# Side-chain choices for a minibinder against an RNase H type-1 domain

This site on an RNase H type-1 domain-containing protein posed a problem of mixed chemistry. Its loops exposed backbone groups and asparagine amides, while acidic and basic side chains lay among scattered leucines. A binder covering such a surface has to replace the hydrogen bonds that polar groups make with water and also fit against the nonpolar patches. All structures and binding effects described here were predicted by computation, and none was measured.

Target sequence: MPKQLFIFSDGGARGNPGPAAIGFLILSKNGKVLKTKSRYLGSRTNNQAEYEALIMALESAAELHAEEVTCHLDSQLVAKQVTGEYRVKNSELRQLWRKVQELRKTIKKTSFISVPRTNLHIQKADALVNEALDQELI

Starting minibinder, 73 residues: QKLSLKERIRAFLLIFLELVRQFILAVTGTPDPNDPDSEDYYEDMTAEERIKSATRQFKKSVKWYFKKYFILQ

In silico complex, binder last:
Amino acid sequence: MPKQLFIFSDGGARGNPGPAAIGFLILSKNGKVLKTKSRYLGSRTNNQAEYEALIMALESAAELHAEEVTCHLDSQLVAKQVTGEYRVKNSELRQLWRKVQELRKTIKKTSFISVPRTNLHIQKADALVNEALDQELI
Amino acid sequence: QKLSLKERIRAFLLIFLELVRQFILAVTGTPDPNDPDSEDYYEDMTAEERIKSATRQFKKSVKWYFKKYFILQ
Repeated sequence: MPKQLFIFSDGGARGNPGPAAIGFLILSKNGKVLKTKSRYLGSRTNNQAEYEALIMALESAAELHAEEVTCHLDSQLVAKQVTGEYRVKNSELRQLWRKVQELRKTIKKTSFISVPRTNLHIQKADALVNEALDQELI
Repeated sequence: QKLSLKERIRAFLLIFLELVRQFILAVTGTPDPNDPDSEDYYEDMTAEERIKSATRQFKKSVKWYFKKYFILQ
């Protein structure tokens, strides 16, 4: 059976642009949490942070030898840009978009789904973002 | 090193005004020259989606900067 992983990622800034961070979880098919990560990014826009979270999560999934990855994210814009439904006009976002497409080539199958903020795993990813940003205040 | 209370109040007021500016641009669908990717999402998002996102971002940012200048300093 192909190794199937489930990513839940979030990125955000405080001010836009402003101090930004990412958070993600990777789950197995059985719902076991295989990895959690948070990271402060410095100054980014909200959308840049969302892309960075997805990129780092896909890199981690590839390191775990995932063959199929379903990515869940709150950002409808990013999910639809990655799947080709929305255009990517901004050059900085397009560079990040290209990096996502490159990572997709290293994984047999990738899917991208936008989910509501009420999703429990997205809420955990949001908490990781908040934790990374609050750590910068200490 | 540490800001005085007066300096913290001033810094918070300046960032709060900037956050209000960002909120107004987002809810009116006006591209923000300080946010180069704002043009991407205004063409594709509905007004309802913009308002929801802007409100969430405003609340999160105000809370974080309040902590920065008045809780964790």

Each mutant was made from the running best, initially the starting design, and compared with it. Mutations always refer to the binder and were carried forward only where stated.

## The helical binding face

E43A+W64Y ranked about level with the starting design. In binder helix 2, Glu43 had formed a salt bridge with target Lys89, whereas alanine made no steady contact. In helix 3, Tyr64 covered target Arg14, Pro19, Leu133 and Leu137 as tryptophan had, but lacked its hydrogen bond to the Leu133 backbone. Both polar contacts appeared dispensable in this combination.

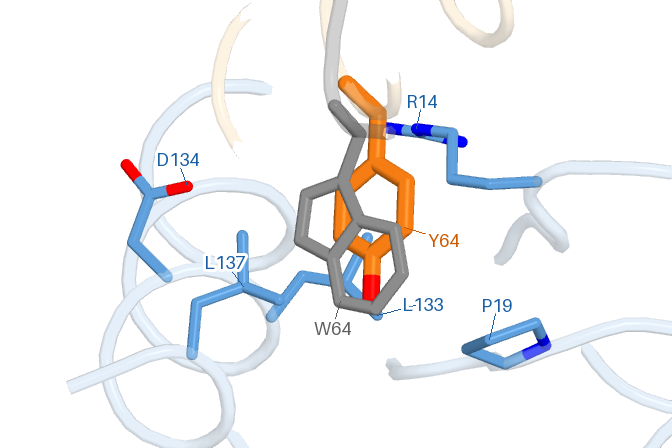
W64Y near target Arg14, Pro19, Leu133 and Leu137, with the old side chain gray, the new one orange and target residues blue. Throughout, dashed lines are the polar contacts of just the one model drawn; the text counts only contacts that most of the models share.

L19F was predicted to bind far worse. Leu19 in binder helix 1 had only grazed target Gly15, and phenylalanine found no lasting contact. Binder Gln22 lost its hold on target Asn16, and binder Asp37 lost its hydrogen bond to target Asn47, although binder Arg56 gained contacts. The bulkier ring may have altered how the helices sat against the target.

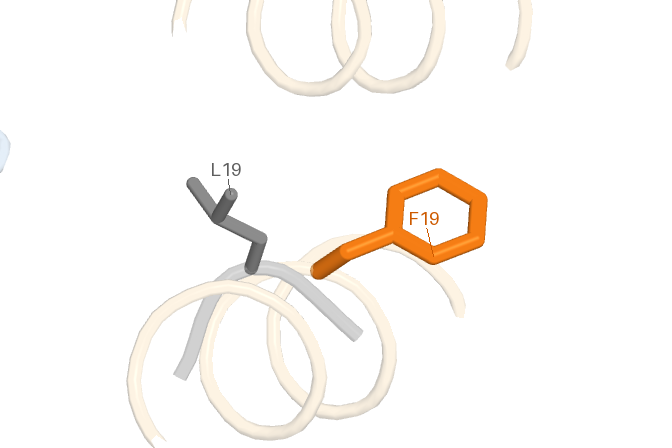
L19F, with the old binder laid onto the new pose and no target residue close enough to be drawn.

Y41Q outperformed the starting design in silico and became the running best. Tyr41 in binder helix 2 had rested against target Leu77, while glutamine only brushed target Asn16, Asn47 and Leu77. The backbone of binder Asp44 also lost a hydrogen bond to target Tyr86. These contacts did not explain the gain, though a smaller, flexible side chain may have fitted this partly polar spot more easily.

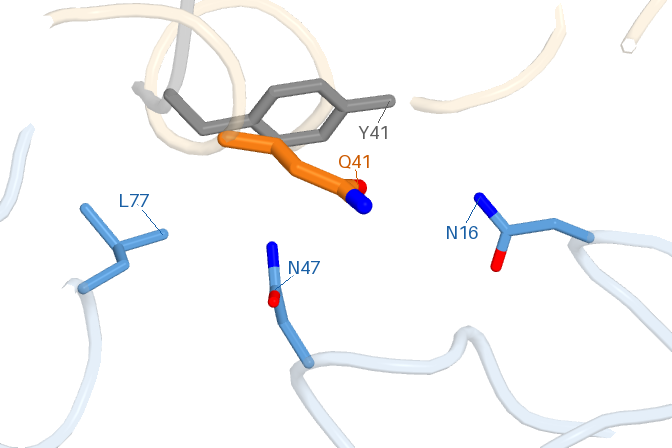
Y41Q beside target Asn16, Asn47 and Leu77.

With K60W, predicted affinity fell. Lys60 in binder helix 3 had lain against target Arg14 and paired with target Asp126, despite the nearby positive charge of target Arg117. Tryptophan touched all of these residues but could not form the salt bridge, suggesting that the charge pair was worth more than the added packing.

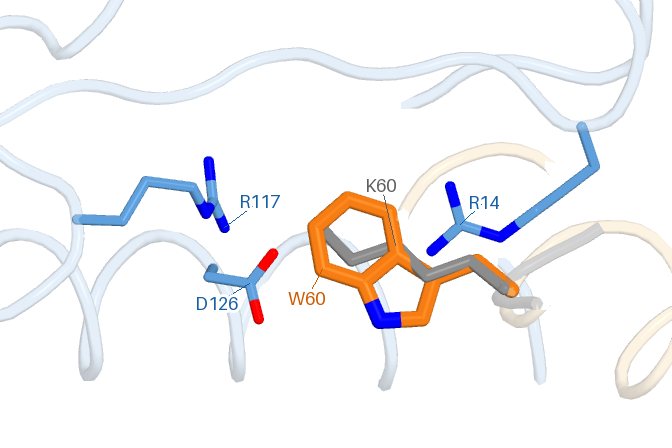
K60W among target Arg14, Arg117 and Asp126.

Q41L left predicted affinity about the same. Like glutamine, leucine at this helix 2 position made only glancing contact with target Asn47 and Leu77, and it no longer reached target Asn16. Since polar and nonpolar replacements fared alike, the earlier gain probably came from removing tyrosine.

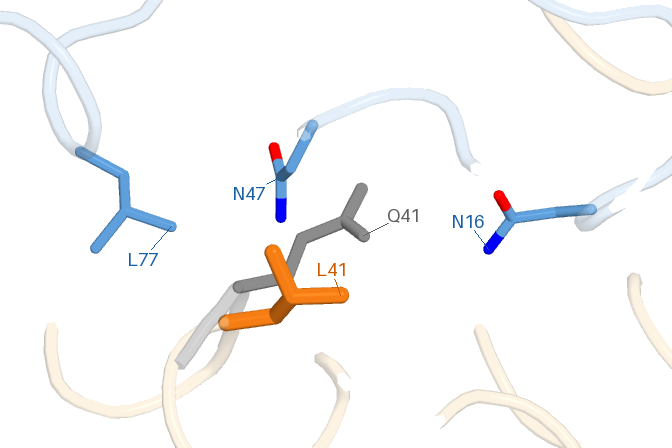
Q41L beside target Asn16, Asn47 and Leu77.

S61Y ranked far worse than the running best. Ser61 in binder helix 3 had sat against target Arg14 and hydrogen-bonded to the backbone of target Gly15. Tyrosine lay against both and bonded to target Asn46 instead. Binder Lys60 lost its salt bridge to target Asp126, and binder Trp64 lost its bond to the backbone of target Leu133, as though the large ring had wedged the helix away.

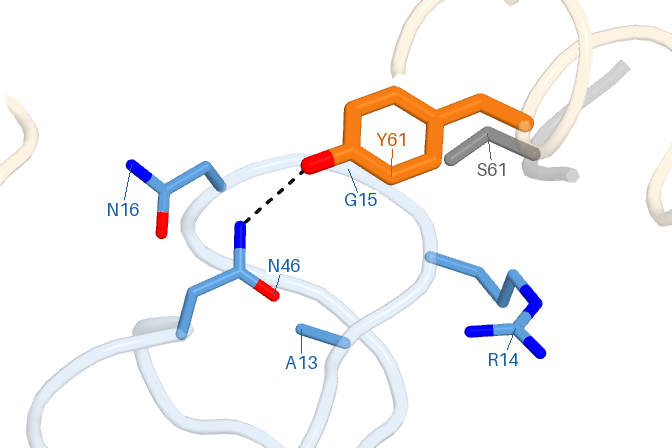
S61Y near target Arg14, Gly15 and Asn46.

## Around target Tyr86, Arg14 and Lys89

D44Y+K68W performed much like the running best in silico. Asp44, in a binder loop, had touched and hydrogen-bonded to target Tyr86. Tyrosine spread across target Leu77 and Tyr86 and bonded to the backbone of target Arg87. In binder helix 3, Trp68 met target Leu137 just as lysine had. Together, the larger side chains brought no net benefit.

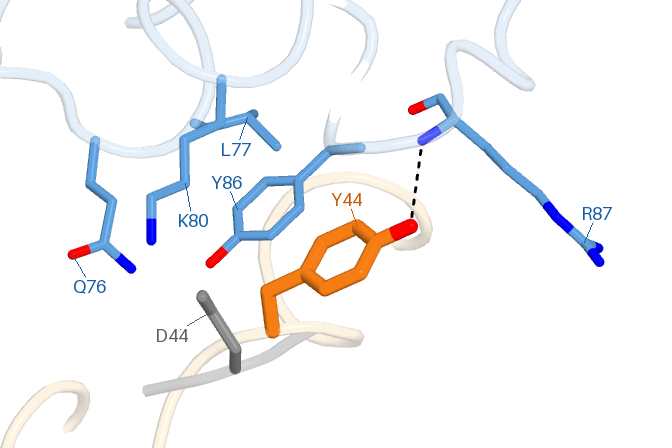
D44Y near target Leu77, Tyr86 and Arg87.

Q41T+S61Y was far inferior by the score. In binder helix 2, Thr41 replaced glutamine's light contacts with a hydrogen bond to target Asn47. In helix 3, Tyr61 exchanged serine's bond to target Gly15 for bonds to target Asn46 and the Ala13 backbone. The pose shifted, and binder Gln22 came away from target Asn16. Tyr61 was the likely cause, given its effect alone, so the value of threonine remained unclear.

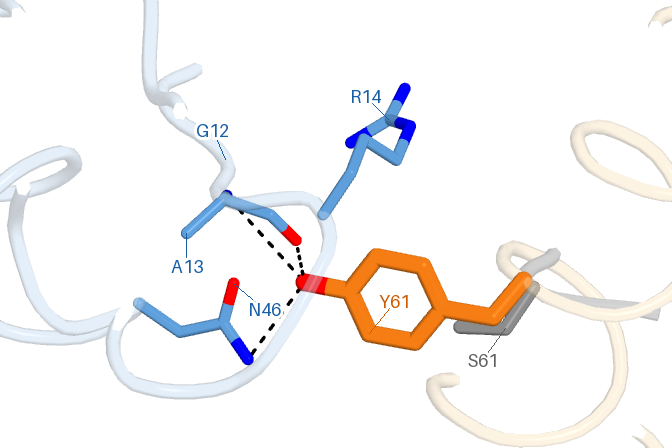
S61Y near target Ala13, Arg14 and Asn46, with the old binder laid onto the new pose.

For D40E+R56Y, the ranking hardly moved. Glu40 in binder helix 2 kept aspartate's packing and backbone hydrogen bond with target Lys89, but lost its contacts with target Leu77 and Gln81. In helix 3, Tyr56 stayed against target Arg117 and traded arginine's salt bridge with target Asp74 for a hydrogen bond to target Asp126. Relief of the repulsion near Arg117 may have balanced the losses.

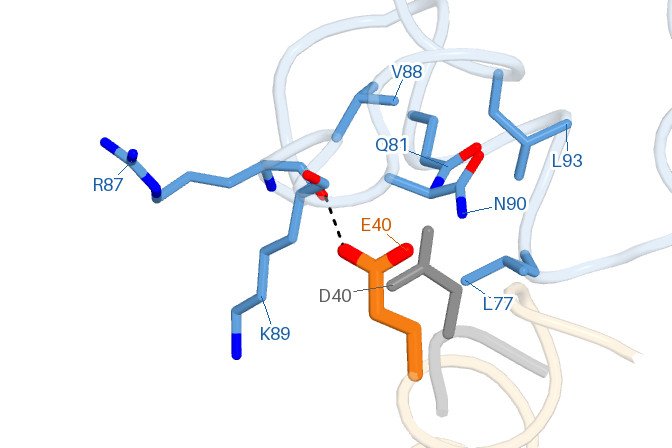
D40E near target Leu77, Gln81, Lys89 and Asn90.

## The target's Leu133–Leu137 patch and Tyr86 loop

W64Y alone was predicted to bind about as well as the running best. Tyrosine in binder helix 3 again preserved the packing against target Arg14, Pro19, Leu133 and Leu137 without the backbone hydrogen bond. A broad aromatic face, able to lie against both arginine and aliphatic groups, seemed to matter more than that bond.

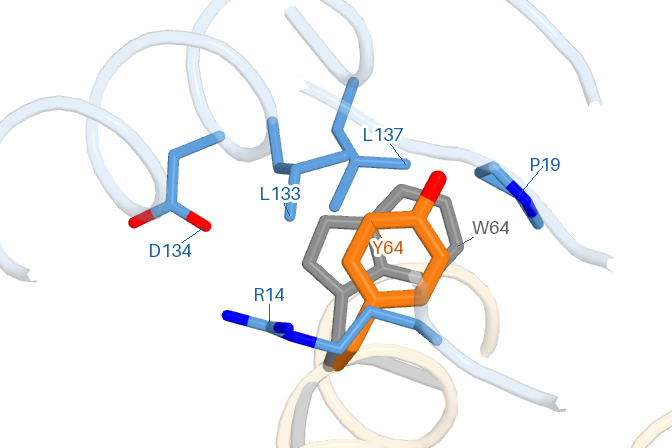
W64Y among target Arg14, Pro19, Leu133 and Leu137.

W64I underperformed by a wide margin in silico. The mutant could not be placed reliably on the target, so its contacts were uncertain. Isoleucine is hydrophobic but short and branched, and it probably could not span the target surface from Arg14 to Leu137 as tryptophan had.

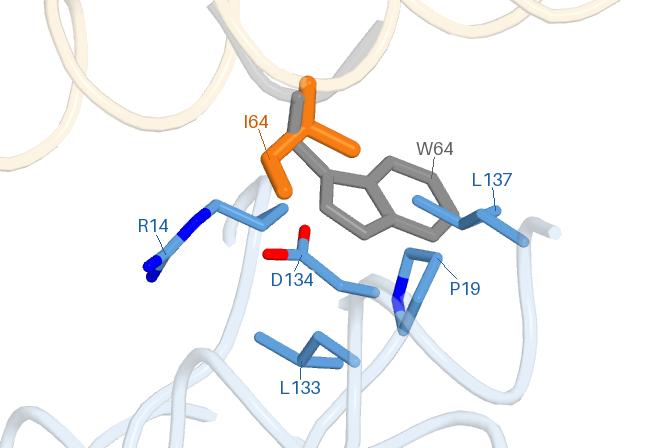
W64I with target Arg14, Pro19, Leu133 and Leu137.

D44G made little difference to predicted affinity. Removing this binder loop side chain ended its contacts with target Tyr86, while the glycine backbone hydrogen-bonded to target Gln76 and binder Glu43 settled against Tyr86. The loop appeared able to make alternative contacts at little cost.

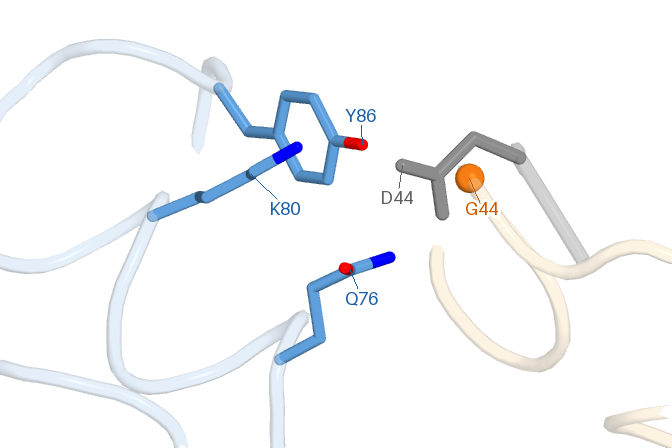
D44G near target Gln76, Lys80 and Tyr86.

On its own, K68W ranked worse. Both side chains reached from binder helix 3 to target Leu137, and binder Lys67 gained contact there too, so the contacts offered no clear reason. The level result for D44Y+K68W on the same background suggested that Tyr44 had offset this cost.

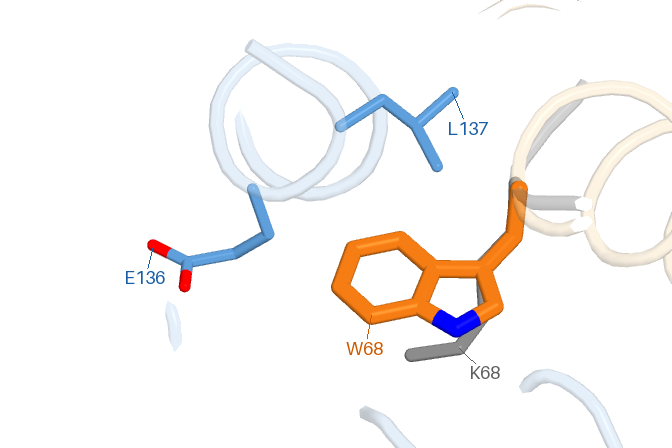
K68W beside target Glu136 and Leu137.

## The target's Asn16 loop and the surrounding surface

Predicted affinity rose with D35T, which joined Y41Q in the running best. Asp35, in the binder loop before helix 2, had hydrogen-bonded to target Asn16. Threonine bonded to that residue's backbone and nestled against target Asn16, Pro17 and Thr45. Its combination of a hydroxyl and a methyl group plausibly suited a spot where polar backbone adjoined a proline ring, with no charge to strip of water.

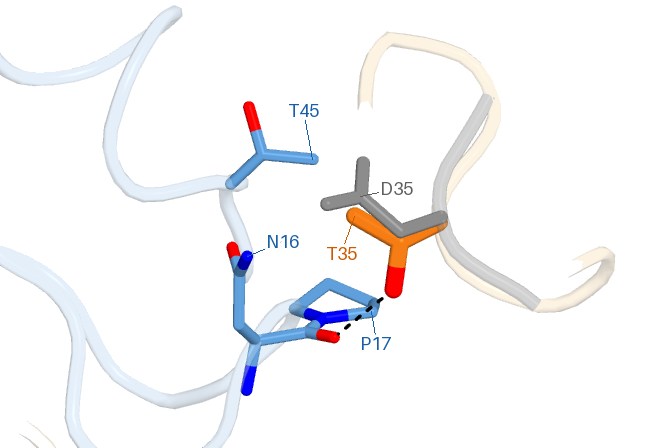
D35T beside target Asn16, Pro17 and Thr45.

E43D was comparable to the new running best by the score. Glutamate in binder helix 2 had formed a salt bridge with target Lys89, which the shorter aspartate scarcely reached. As the earlier alanine mutant had suggested, this bridge seemed to contribute little, perhaps because water competed for both charges.

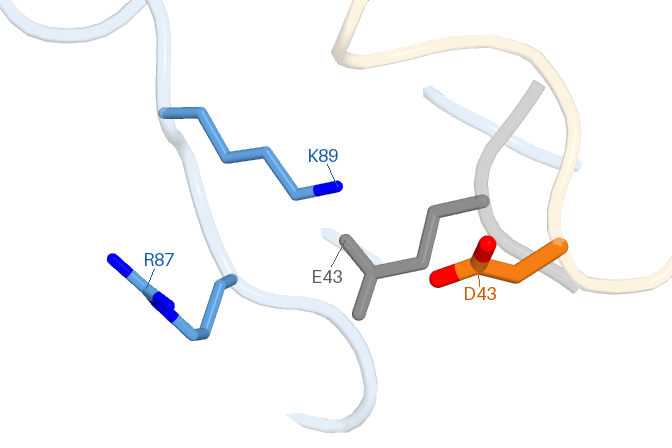
E43D near target Arg87 and Lys89.

R56N ranked about the same as the running best. Asparagine in binder helix 3 remained against target Arg117, but lost arginine's salt bridge to target Asp74. It also removed a positive charge from beside Arg117, so the lost attraction and lost repulsion may have cancelled.

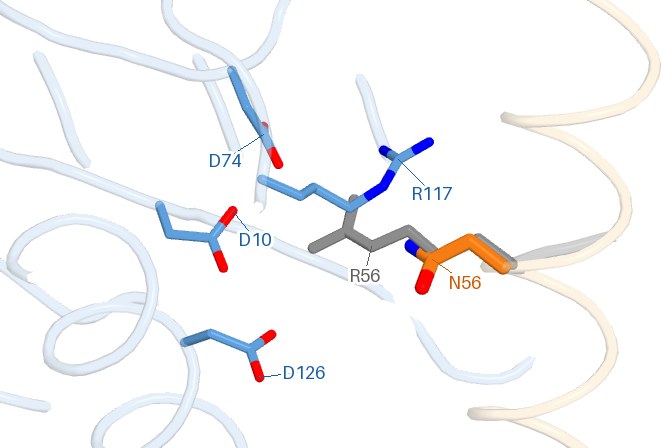
R56N among target Asp74, Arg117 and Asp126.

With W64V, predicted affinity fell sharply. Valine in binder helix 3 touched only target Arg14, giving up tryptophan's contacts with target Pro19, Leu133 and Leu137. Alongside the isoleucine and tyrosine results, this implied that the position needed the reach and flat surface of an aromatic ring.

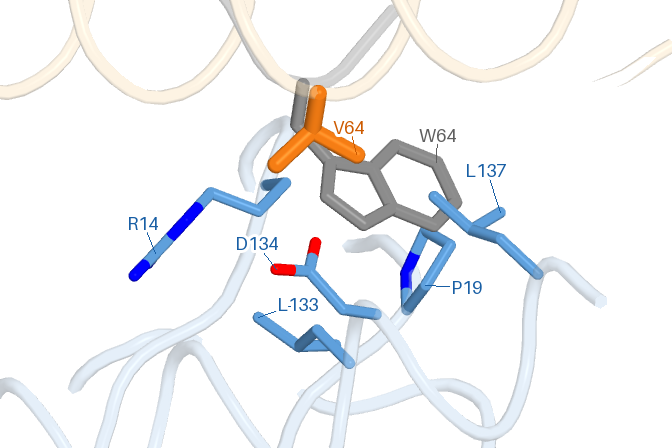
W64V with target Arg14, Pro19, Leu133 and Leu137.

R56Q roughly matched the running best in silico. Glutamine in binder helix 3 kept the contact with target Arg117 and shed both the like-charge pairing and the bridge to target Asp74. Its extra length over asparagine brought no evident advantage, consistent with a tolerant position.

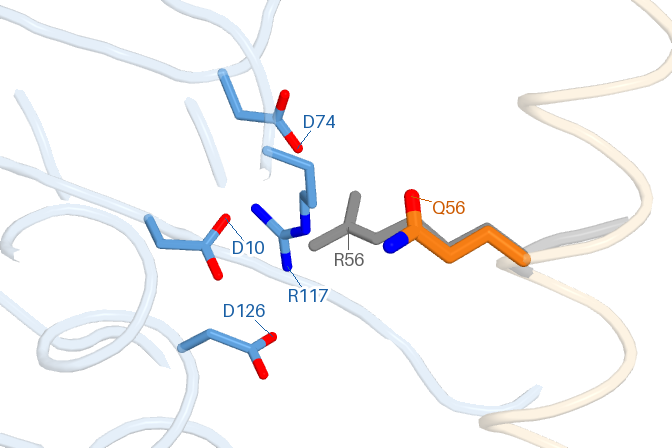
R56Q among target Asp74, Arg117 and Asp126.

D44H+Q57W was predicted to bind better, and both mutations were kept. His44 in the binder loop rested on target Tyr86, as aspartate had. In helix 3, Trp57 retained glutamine's hydrogen bond to the backbone of target Ala13, lost the one to target Asn46, and lay across target Gly15 and Asn16. Elsewhere, binder Glu39 gained a salt bridge with target Lys89, and binder Pro36 lost its backbone bond to target Asn90. An indole can donate a hydrogen bond while covering the open backbone around a glycine, which may have helped, but neither mutation was tested alone.

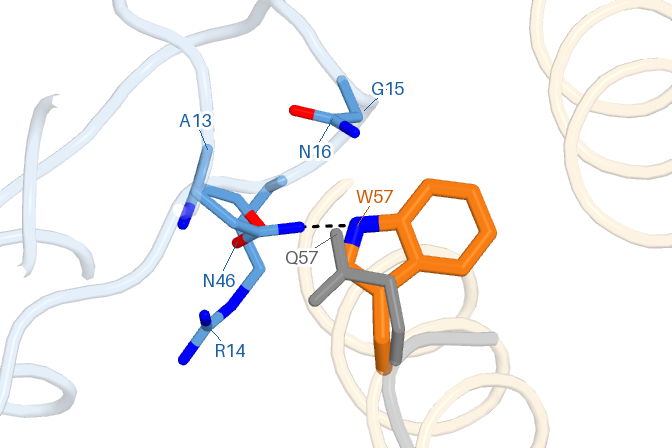
Q57W near target Ala13, Gly15, Asn16 and Asn46.

## The whole interface

The best design overall carried D35T+Y41Q+D44H+Q57W. It ranked far better than the start, and its interface was predicted with confidence.

Final sequence: QKLSLKERIRAFLLIFLELVRQFILAVTGTPDPNTPDSEDQYEHMTAEERIKSATRWFKKSVKWYFKKYFILQ

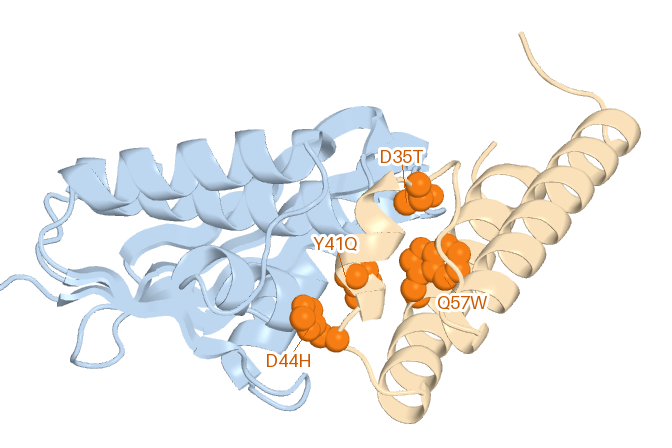
The whole final complex, with the target pale blue, the binder pale orange and the side chains that differ from the start shown as orange spheres.

Along binder helix 3, the predictions favored tryptophan or tyrosine at position 64 to cover target Arg14, Pro19, Leu133 and Leu137. They also favored a small serine at 61 against the backbone of target Gly15, and lysine at 60 opposite target Asp126. Binder Trp57 was favored in combination with His44.

Elsewhere on the binder, the predictions preferred threonine at 35 against the target's Asn16 loop, and glutamine or leucine over tyrosine at 41. Binder Gln22, Asp37 and Asp40 supplied hydrogen bonds around target Asn16, Asn47 and Lys89, respectively, although their individual worth was not isolated. Binder positions 43, 44 and 56 tolerated varied side chains.

The choices to avoid, by these predictions, were short branched residues at binder position 64 and the aromatic replacements Phe19, Trp60, Tyr61 and, on its own, Trp68. Large rings appeared to suit this target where they could lie on available surface while leaving the surrounding polar contacts mostly intact.